Substitutions in a nanobody against a DUF7674 domain-containing protein

The nanobody covers a mostly helical surface of its target, a DUF7674 domain-containing protein, where hydrophobic side chains lie beside a glutamate-rich stretch. All structures and binding outcomes described here are computed, not measured.

Target sequence: MSTNHQDDLLAELVKIFPEFRAVWEEENEDEEFRSSSLHSVYMSFLPFVAVAHPTQKQWQLLADHLSEAVASGADRENAADTCFLEHLHQVRLNKILRPLLSKAALAYVRV

Starting nanobody: QVQLVESGGGLVQPGGSLRLSCAASGFTKSTGPSGWFRQDPGKEREFVAALLSSNSVAAYADSVKGRFTISRDNAKNTLYLQMNNPKPEDTAVYYCARVEASFRGGKFLIYMYWGQGTQVTVSS

Here is the predicted structure of the unmutated complex.
């Protein structure tokens, strides 16, 4: 039985950052142009978290989520890399997240 | 082309008030995640406040909650920080920041832009 991978990813991030639900709905309210990809969730999430001022616990939970996404491979890994991990330096999150990530996930983070 | 310009800094007495402004120009969107940060010489920038969405979801550092208010005037493309009851420890250079993200040519593009900073000095 297939599942809605986008809804699962969204729910995982909202569990860590409840405020992201409202951000996601606001940015994706026009259903005609809404993407169903995992990539689109991270593309909305990265700008949000760059200014959200996560708690230390939220940073660790996020790092665990990203490390698990990389370990899962396939679409989860690709979305986590291309729409989150490889852009961390562009929003100044690389220093905070690097020490918390698995070795596999760390390999995607640029300096 | 893209520019953030802070203004409104200066000398303020404890218990007074000051409003910082950050005028944005050259951005393709009128809104986006934005915030205020501050920095003492020799230290890393410290989070002060952010607007997480265009519907006024805001976050604040514990040290400023109840005293500072972040807001935005979308018509003027300007972000504000209202600083009420400032304390000497609020003395710093204040920077505004804004994240702009887009998807173009099959690539995700994201950049964090910063203003030049404005000095706030809270007298003893």

Numbering is sequential along each chain, not by an antibody scheme, and residues belong to the binder unless marked as the target's. Initially, CDR1 meets target P47, CDR2 reaches from target E19 and E26 to F48, V51 and A52, and CDR3 extends from target M43 to V91. Each candidate is built on the baseline, the best design so far, and compared with it.

1. The binder bearing S54->Y + I110->L + Y111->V is predicted to engage the target far less tightly than the baseline does. In CDR2, Y54 keeps the backbone hydrogen bond to target E26 but loses serine's additional bond. In CDR3, L110 trades packing against target H87 and Q90 for a backbone hydrogen bond to the latter, while V111 has no steady partner. Any of these changes may contribute.

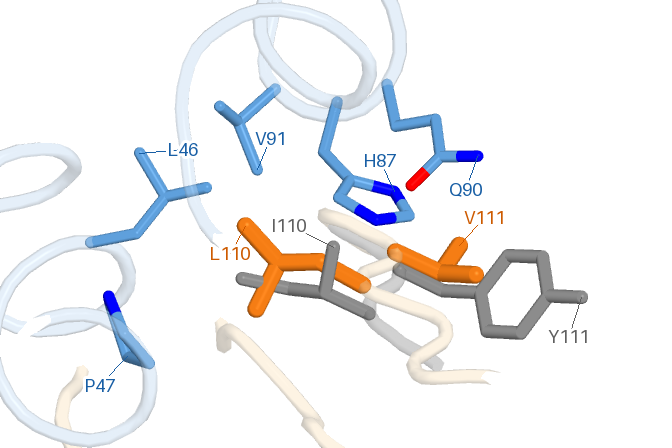
I110->L + Y111->V beside target L46, P47, H87, Q90 and V91, with old side chains gray, new ones orange and target residues blue. Each close-up shows one of several predicted models, with close polar atoms joined by dashes; the text counts only contacts that most of the models share.

2. Variant S34->W + S53->R behaves in the model as a compromised binder. S34 in CDR1 grazes target V51, whereas tryptophan finds no lasting contact. R53 in CDR2 only brushes target E26, forming no salt bridge despite the opposite charges. Both substitutions seem to add bulk without useful contact, and a new salt bridge from framework E44 to target K95 does not compensate.

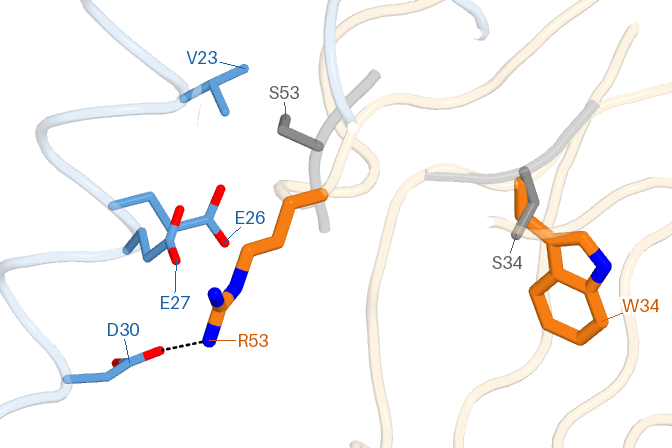
S34->W + S53->R with target V23, E26, E27 and D30.

3. With P33->W + A59->W + F103->Y, predicted binding goes down sharply. W33 in CDR1 spreads beyond target P47 to V23, F48 and V51, W59 in CDR2 reaches target E19 and F48, and Y103 in CDR3 stays on target M43. However, L52, S54 and V57 lose contacts with target A52, E26 and E19, respectively, suggesting that the large rings displace CDR2.

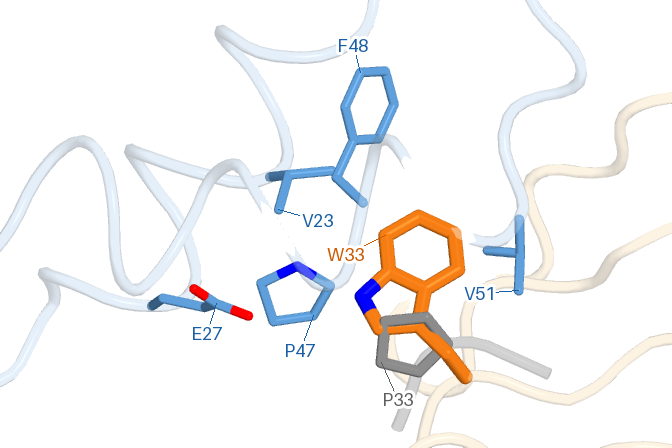
P33->W with target V23, E27, P47, F48 and V51.

4. The candidate bearing P33->I + L52->E is expected to bind far less tightly than the baseline. It cannot be placed reliably on the target, so its contacts are unknown. L52 normally rests against target F48, V51 and A52, a nonpolar patch where burying a carboxylate is probably costly, although I33 may share the blame.

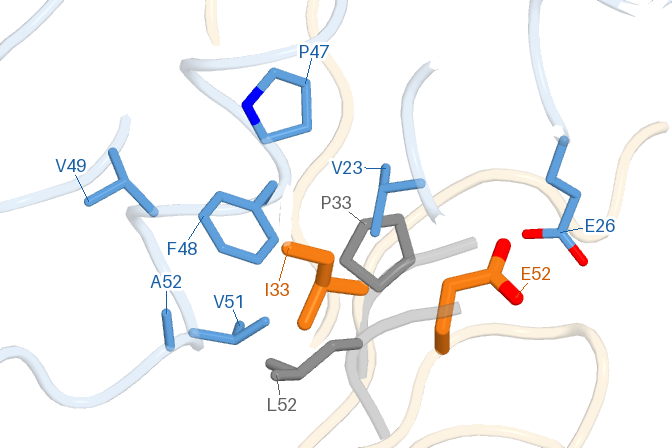
P33->I + L52->E laid onto the baseline pose, with target P47, F48, V51 and A52.

5. Variant P33->Y + F108->T + M112->R is modelled as a severely compromised binder, with no dependable binding geometry. In the baseline's CDR3, F108 lies against target M43, C83 and H87, and M112 against target V91. Small, polar threonine and charged arginine plausibly suit these sites poorly, while tyrosine may crowd target P47.

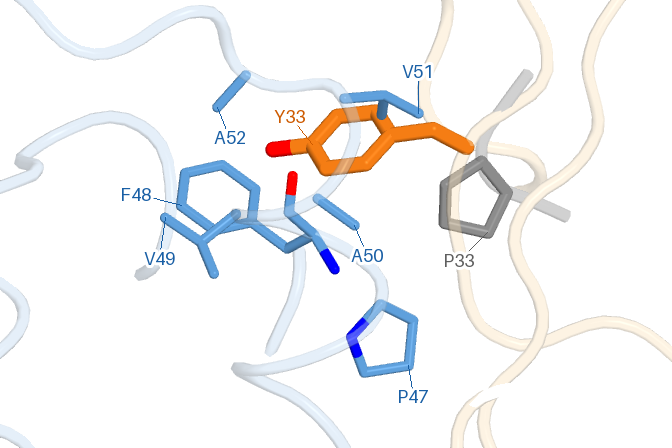
P33->Y laid onto the baseline pose, with target P47, F48 and V51.

6. With N55->G + R104->G + M112->I, computed binding goes down. G55 gives up asparagine's hydrogen bonds to target E26, and the rest of CDR2 adjusts: L52 leaves target V51 and A52 for V23, S54 loses a bond to target E26, and S53 gains one to target E27. I112 still meets target V91, and position 104 in CDR3 has no steady contact before or after. The CDR2 shift may explain the decline.

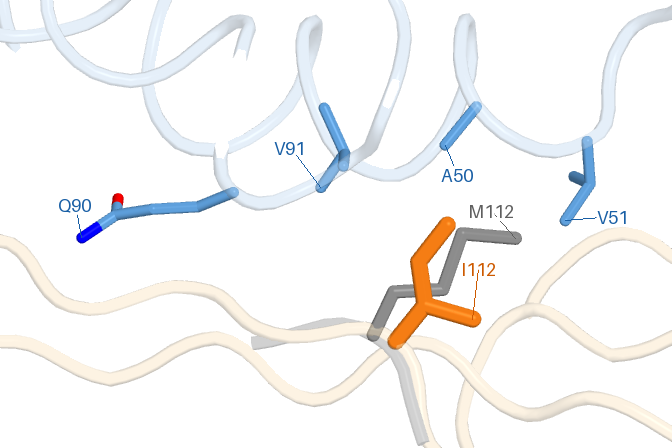
M112->I with target A50, V51, Q90 and V91.

7. The binder bearing S54->G + N55->G + M112->I is predicted to engage the target more tightly, and becomes the baseline. Both glycines surrender hydrogen bonds to target E26, but L52 keeps its patch and adds target E19. I112 packs against target V91 and R92 and forms a backbone-to-backbone hydrogen bond with target Q90. Candidate 6 also carries G55 and I112, so the difference lies in introducing G54, retaining R104, or both.

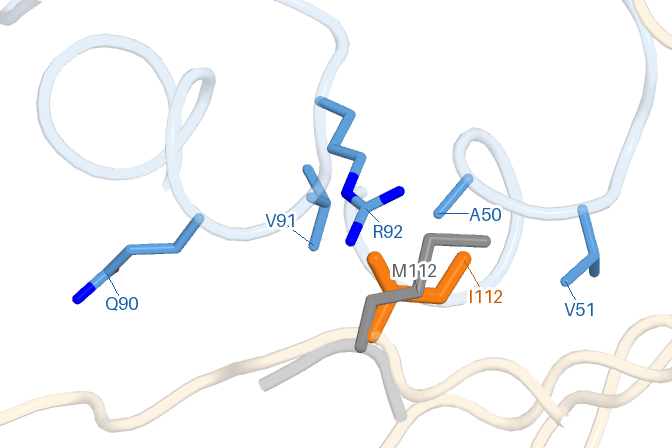
M112->I with target V51, Q90, V91 and R92.

8. Variant S34->H + L52->E + I112->V behaves computationally as a much poorer binder, and its placement is uncertain. Glutamate again replaces a leucine that covers target F48, V51 and A52, and nearby target E19 could repel it. This agrees with candidate 4, though neither isolates the substitution.

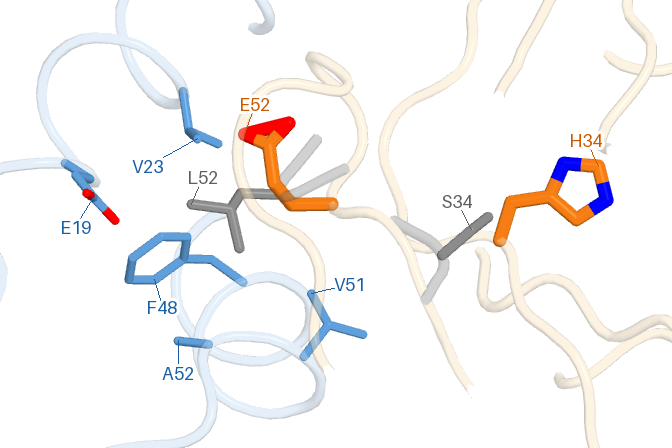
S34->H + L52->E with target E19, F48, V51 and A52.

9. With E100->D + A101->S, predicted binding goes up, and both substitutions join the baseline. In CDR3, D100 has no steady target contact, like the glutamate before it, and S101 skims target P47 as alanine does. The contacts do not explain the gain.

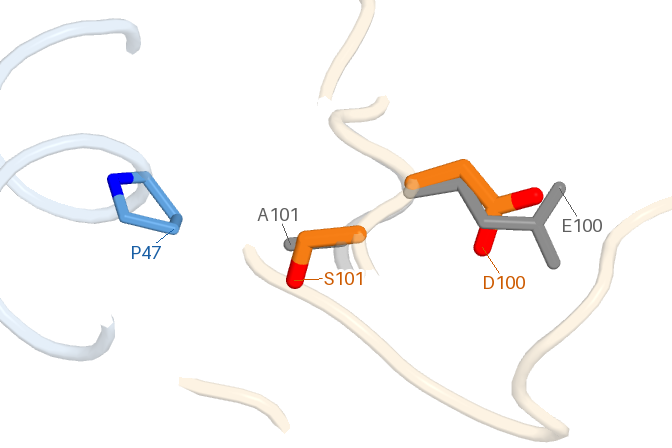
E100->D + A101->S with target P47.

10. The candidate bearing L52->G + S101->N + I110->P is expected to hold the target far less tightly than the baseline does. No trustworthy arrangement of the complex emerges. Glycine removes the side chain covering target F48 and V51, and proline may distort CDR3 where I110 meets target L46, P47, H87 and V91. The part played by N101 is unclear.

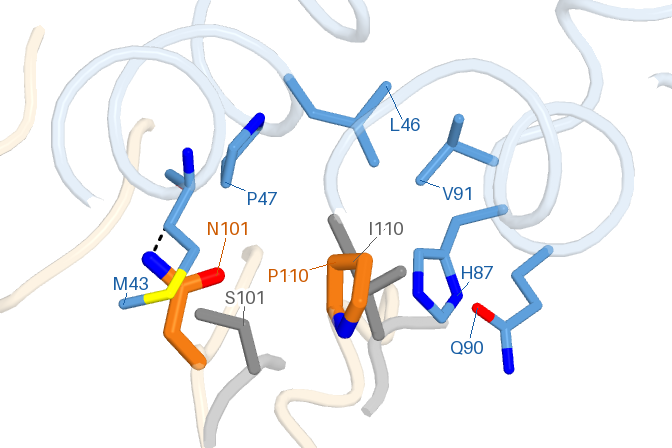
S101->N + I110->P with target L46, P47, H87 and V91.

11. Variant L52->Y + F108->L is modelled as a greatly weakened binder. Y52 retains target F48, V51 and A52 while exchanging target E19 for V23, and L108 keeps phenylalanine's partners. Nearby, the baseline's backbone hydrogen bond from S56 to target E26 disappears, as does V57's packing against target A22 and V23. Hydrophobic character alone seems insufficient, and side-chain shape probably matters too.

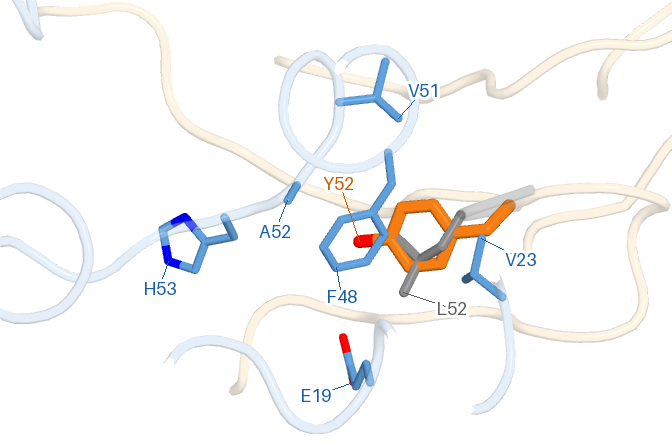
L52->Y with target E19, V23, F48, V51 and A52.

12. With V57->T + F108->I + I112->L, computed binding falls steeply. T57 swaps packing against target A22 and V23 for a hydrogen bond to target E26, while S56 loses its own. I108 no longer reaches target C83, I110 leaves target H87, and L112 lacks the backbone bond to target Q90. Both loops appear less well seated.

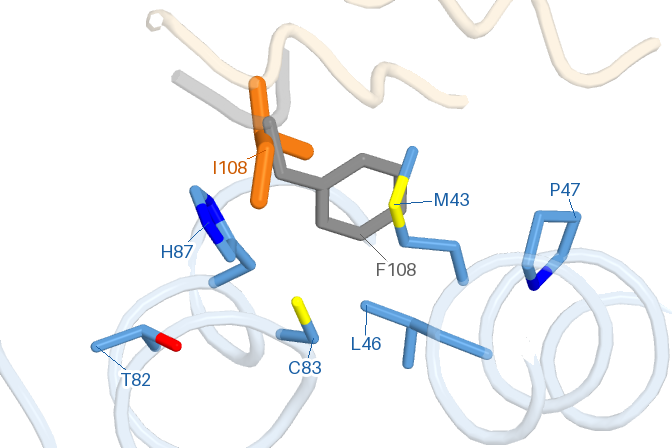
F108->I with target M43, C83 and H87.

13. The binder bearing A50->G + S101->T is predicted to engage the target far less tightly than the baseline does. Without alanine's methyl group, position 50 in CDR2 scarcely reaches target V51. T101 packs more fully against target P47, but I112 loses its backbone bond to target Q90. Either small substitution could be upsetting a close fit.

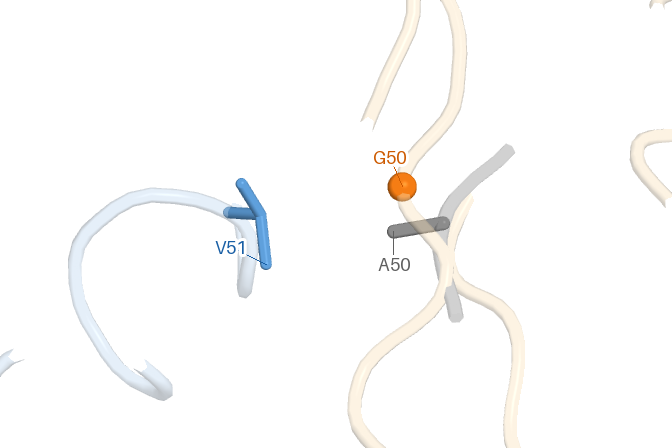
A50->G with target V51.

14. Variant A50->Y + F108->Y behaves in the model as a severely compromised binder, without a reliable orientation on the target. Tyrosine may be too large for alanine's place against target V51, and the added hydroxyl at 108 may fit poorly among target M43, C83 and H87. The two effects cannot be separated.

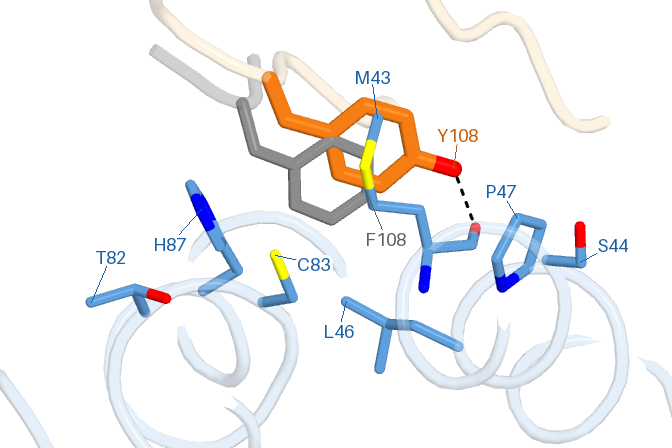
F108->Y with target M43, T82, C83 and H87.

15. With A50->L + G55->S + I110->V, predicted binding drops greatly, and the complex is too uncertain to assign contacts. Leucine may crowd target V51, serine may restrict the CDR2 backbone near target E26, and valine shortens a side chain that reaches target L46, P47, H87 and V91.

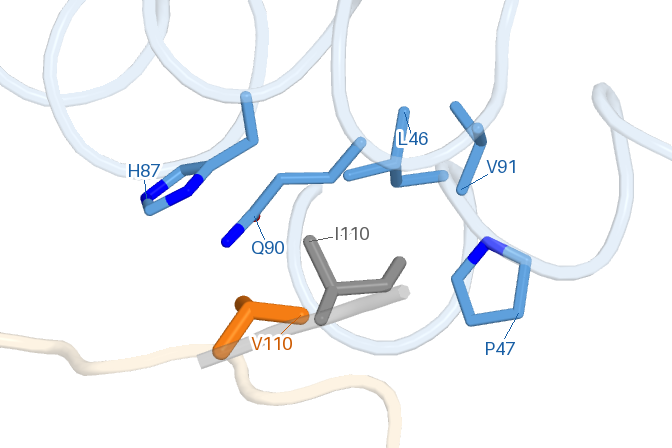
I110->V with target L46, P47, H87, Q90 and V91.

16. The candidate bearing F103->N + F108->V + I110->L is expected to bind far less tightly than the baseline. Its position on the target is unresolved. Both phenylalanines that lie against target M43 are gone, so the loss of aromatic surface in CDR3 is a reasonable explanation, though L110 may contribute.

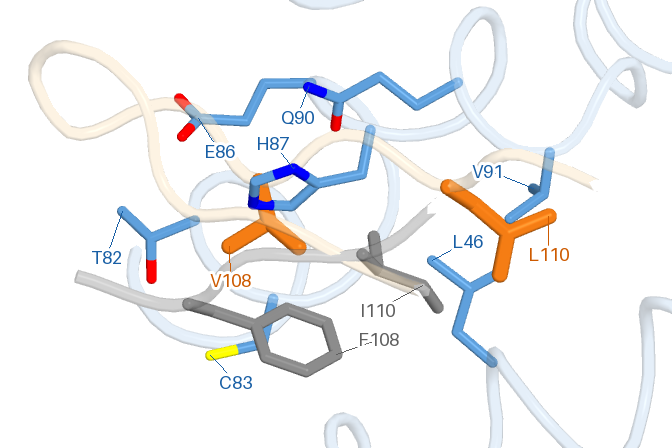
F108->V + I110->L laid onto the baseline pose, with target L46, C83, H87 and V91.

17. Variant V57->L + I110->V + Y111->E is modelled as an improved binder and becomes the baseline. L57 only grazes target E19, A22 and V23, V110 keeps just target H87, and E111 lies against target Q90 as tyrosine does. S56 also loses its bond to target E26, so the contacts do not account for the gain. Since V110 is tolerated here, L50 or S55 is the likelier problem in candidate 15.

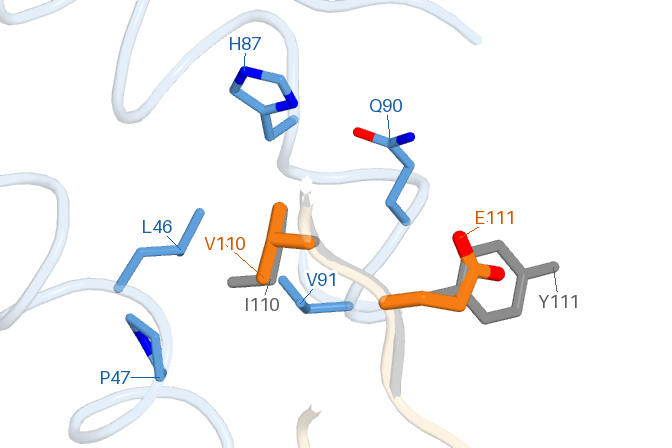
I110->V + Y111->E with target L46, P47, H87, Q90 and V91.

The best design is candidate 17, predicted to bind far better than the start. It carries S54->G + N55->G + V57->L + E100->D + A101->S + I110->V + Y111->E + M112->I.

Final nanobody: QVQLVESGGGLVQPGGSLRLSCAASGFTKSTGPSGWFRQDPGKEREFVAALLSGGSLAAYADSVKGRFTISRDNAKNTLYLQMNNPKPEDTAVYYCARVDSSFRGGKFLVEIYWGQGTQVTVSS

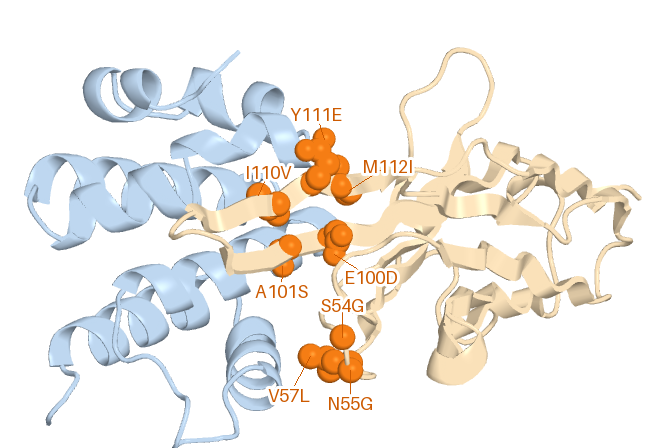
The whole final complex, with the target pale blue, the binder pale orange and side chains that differ from the start as orange spheres.

Against this target, the predictions favor closely fitted nonpolar side chains, although every candidate combines substitutions and individual roles remain inferences. Small A50 and medium-sized L52 cover the patch around target V51, while P33 and V99 meet target P47. Aromatic F103 and F108 cover target M43, with F108 extending to target C83 and H87. Isoleucine or valine serves at 110, and I112 combines packing against target V91 with a backbone bond to target Q90. Framework F47 and W114, never varied, rest against target H53 and R92.

The predictions accept glycines at 54 and 55 together, with S53 supplying a hydrogen bond to target E26 in the final design. They disfavor combinations that put charge, glycine or a ring at 52, resize A50, enlarge P33 or replace F108, even when new contacts appear.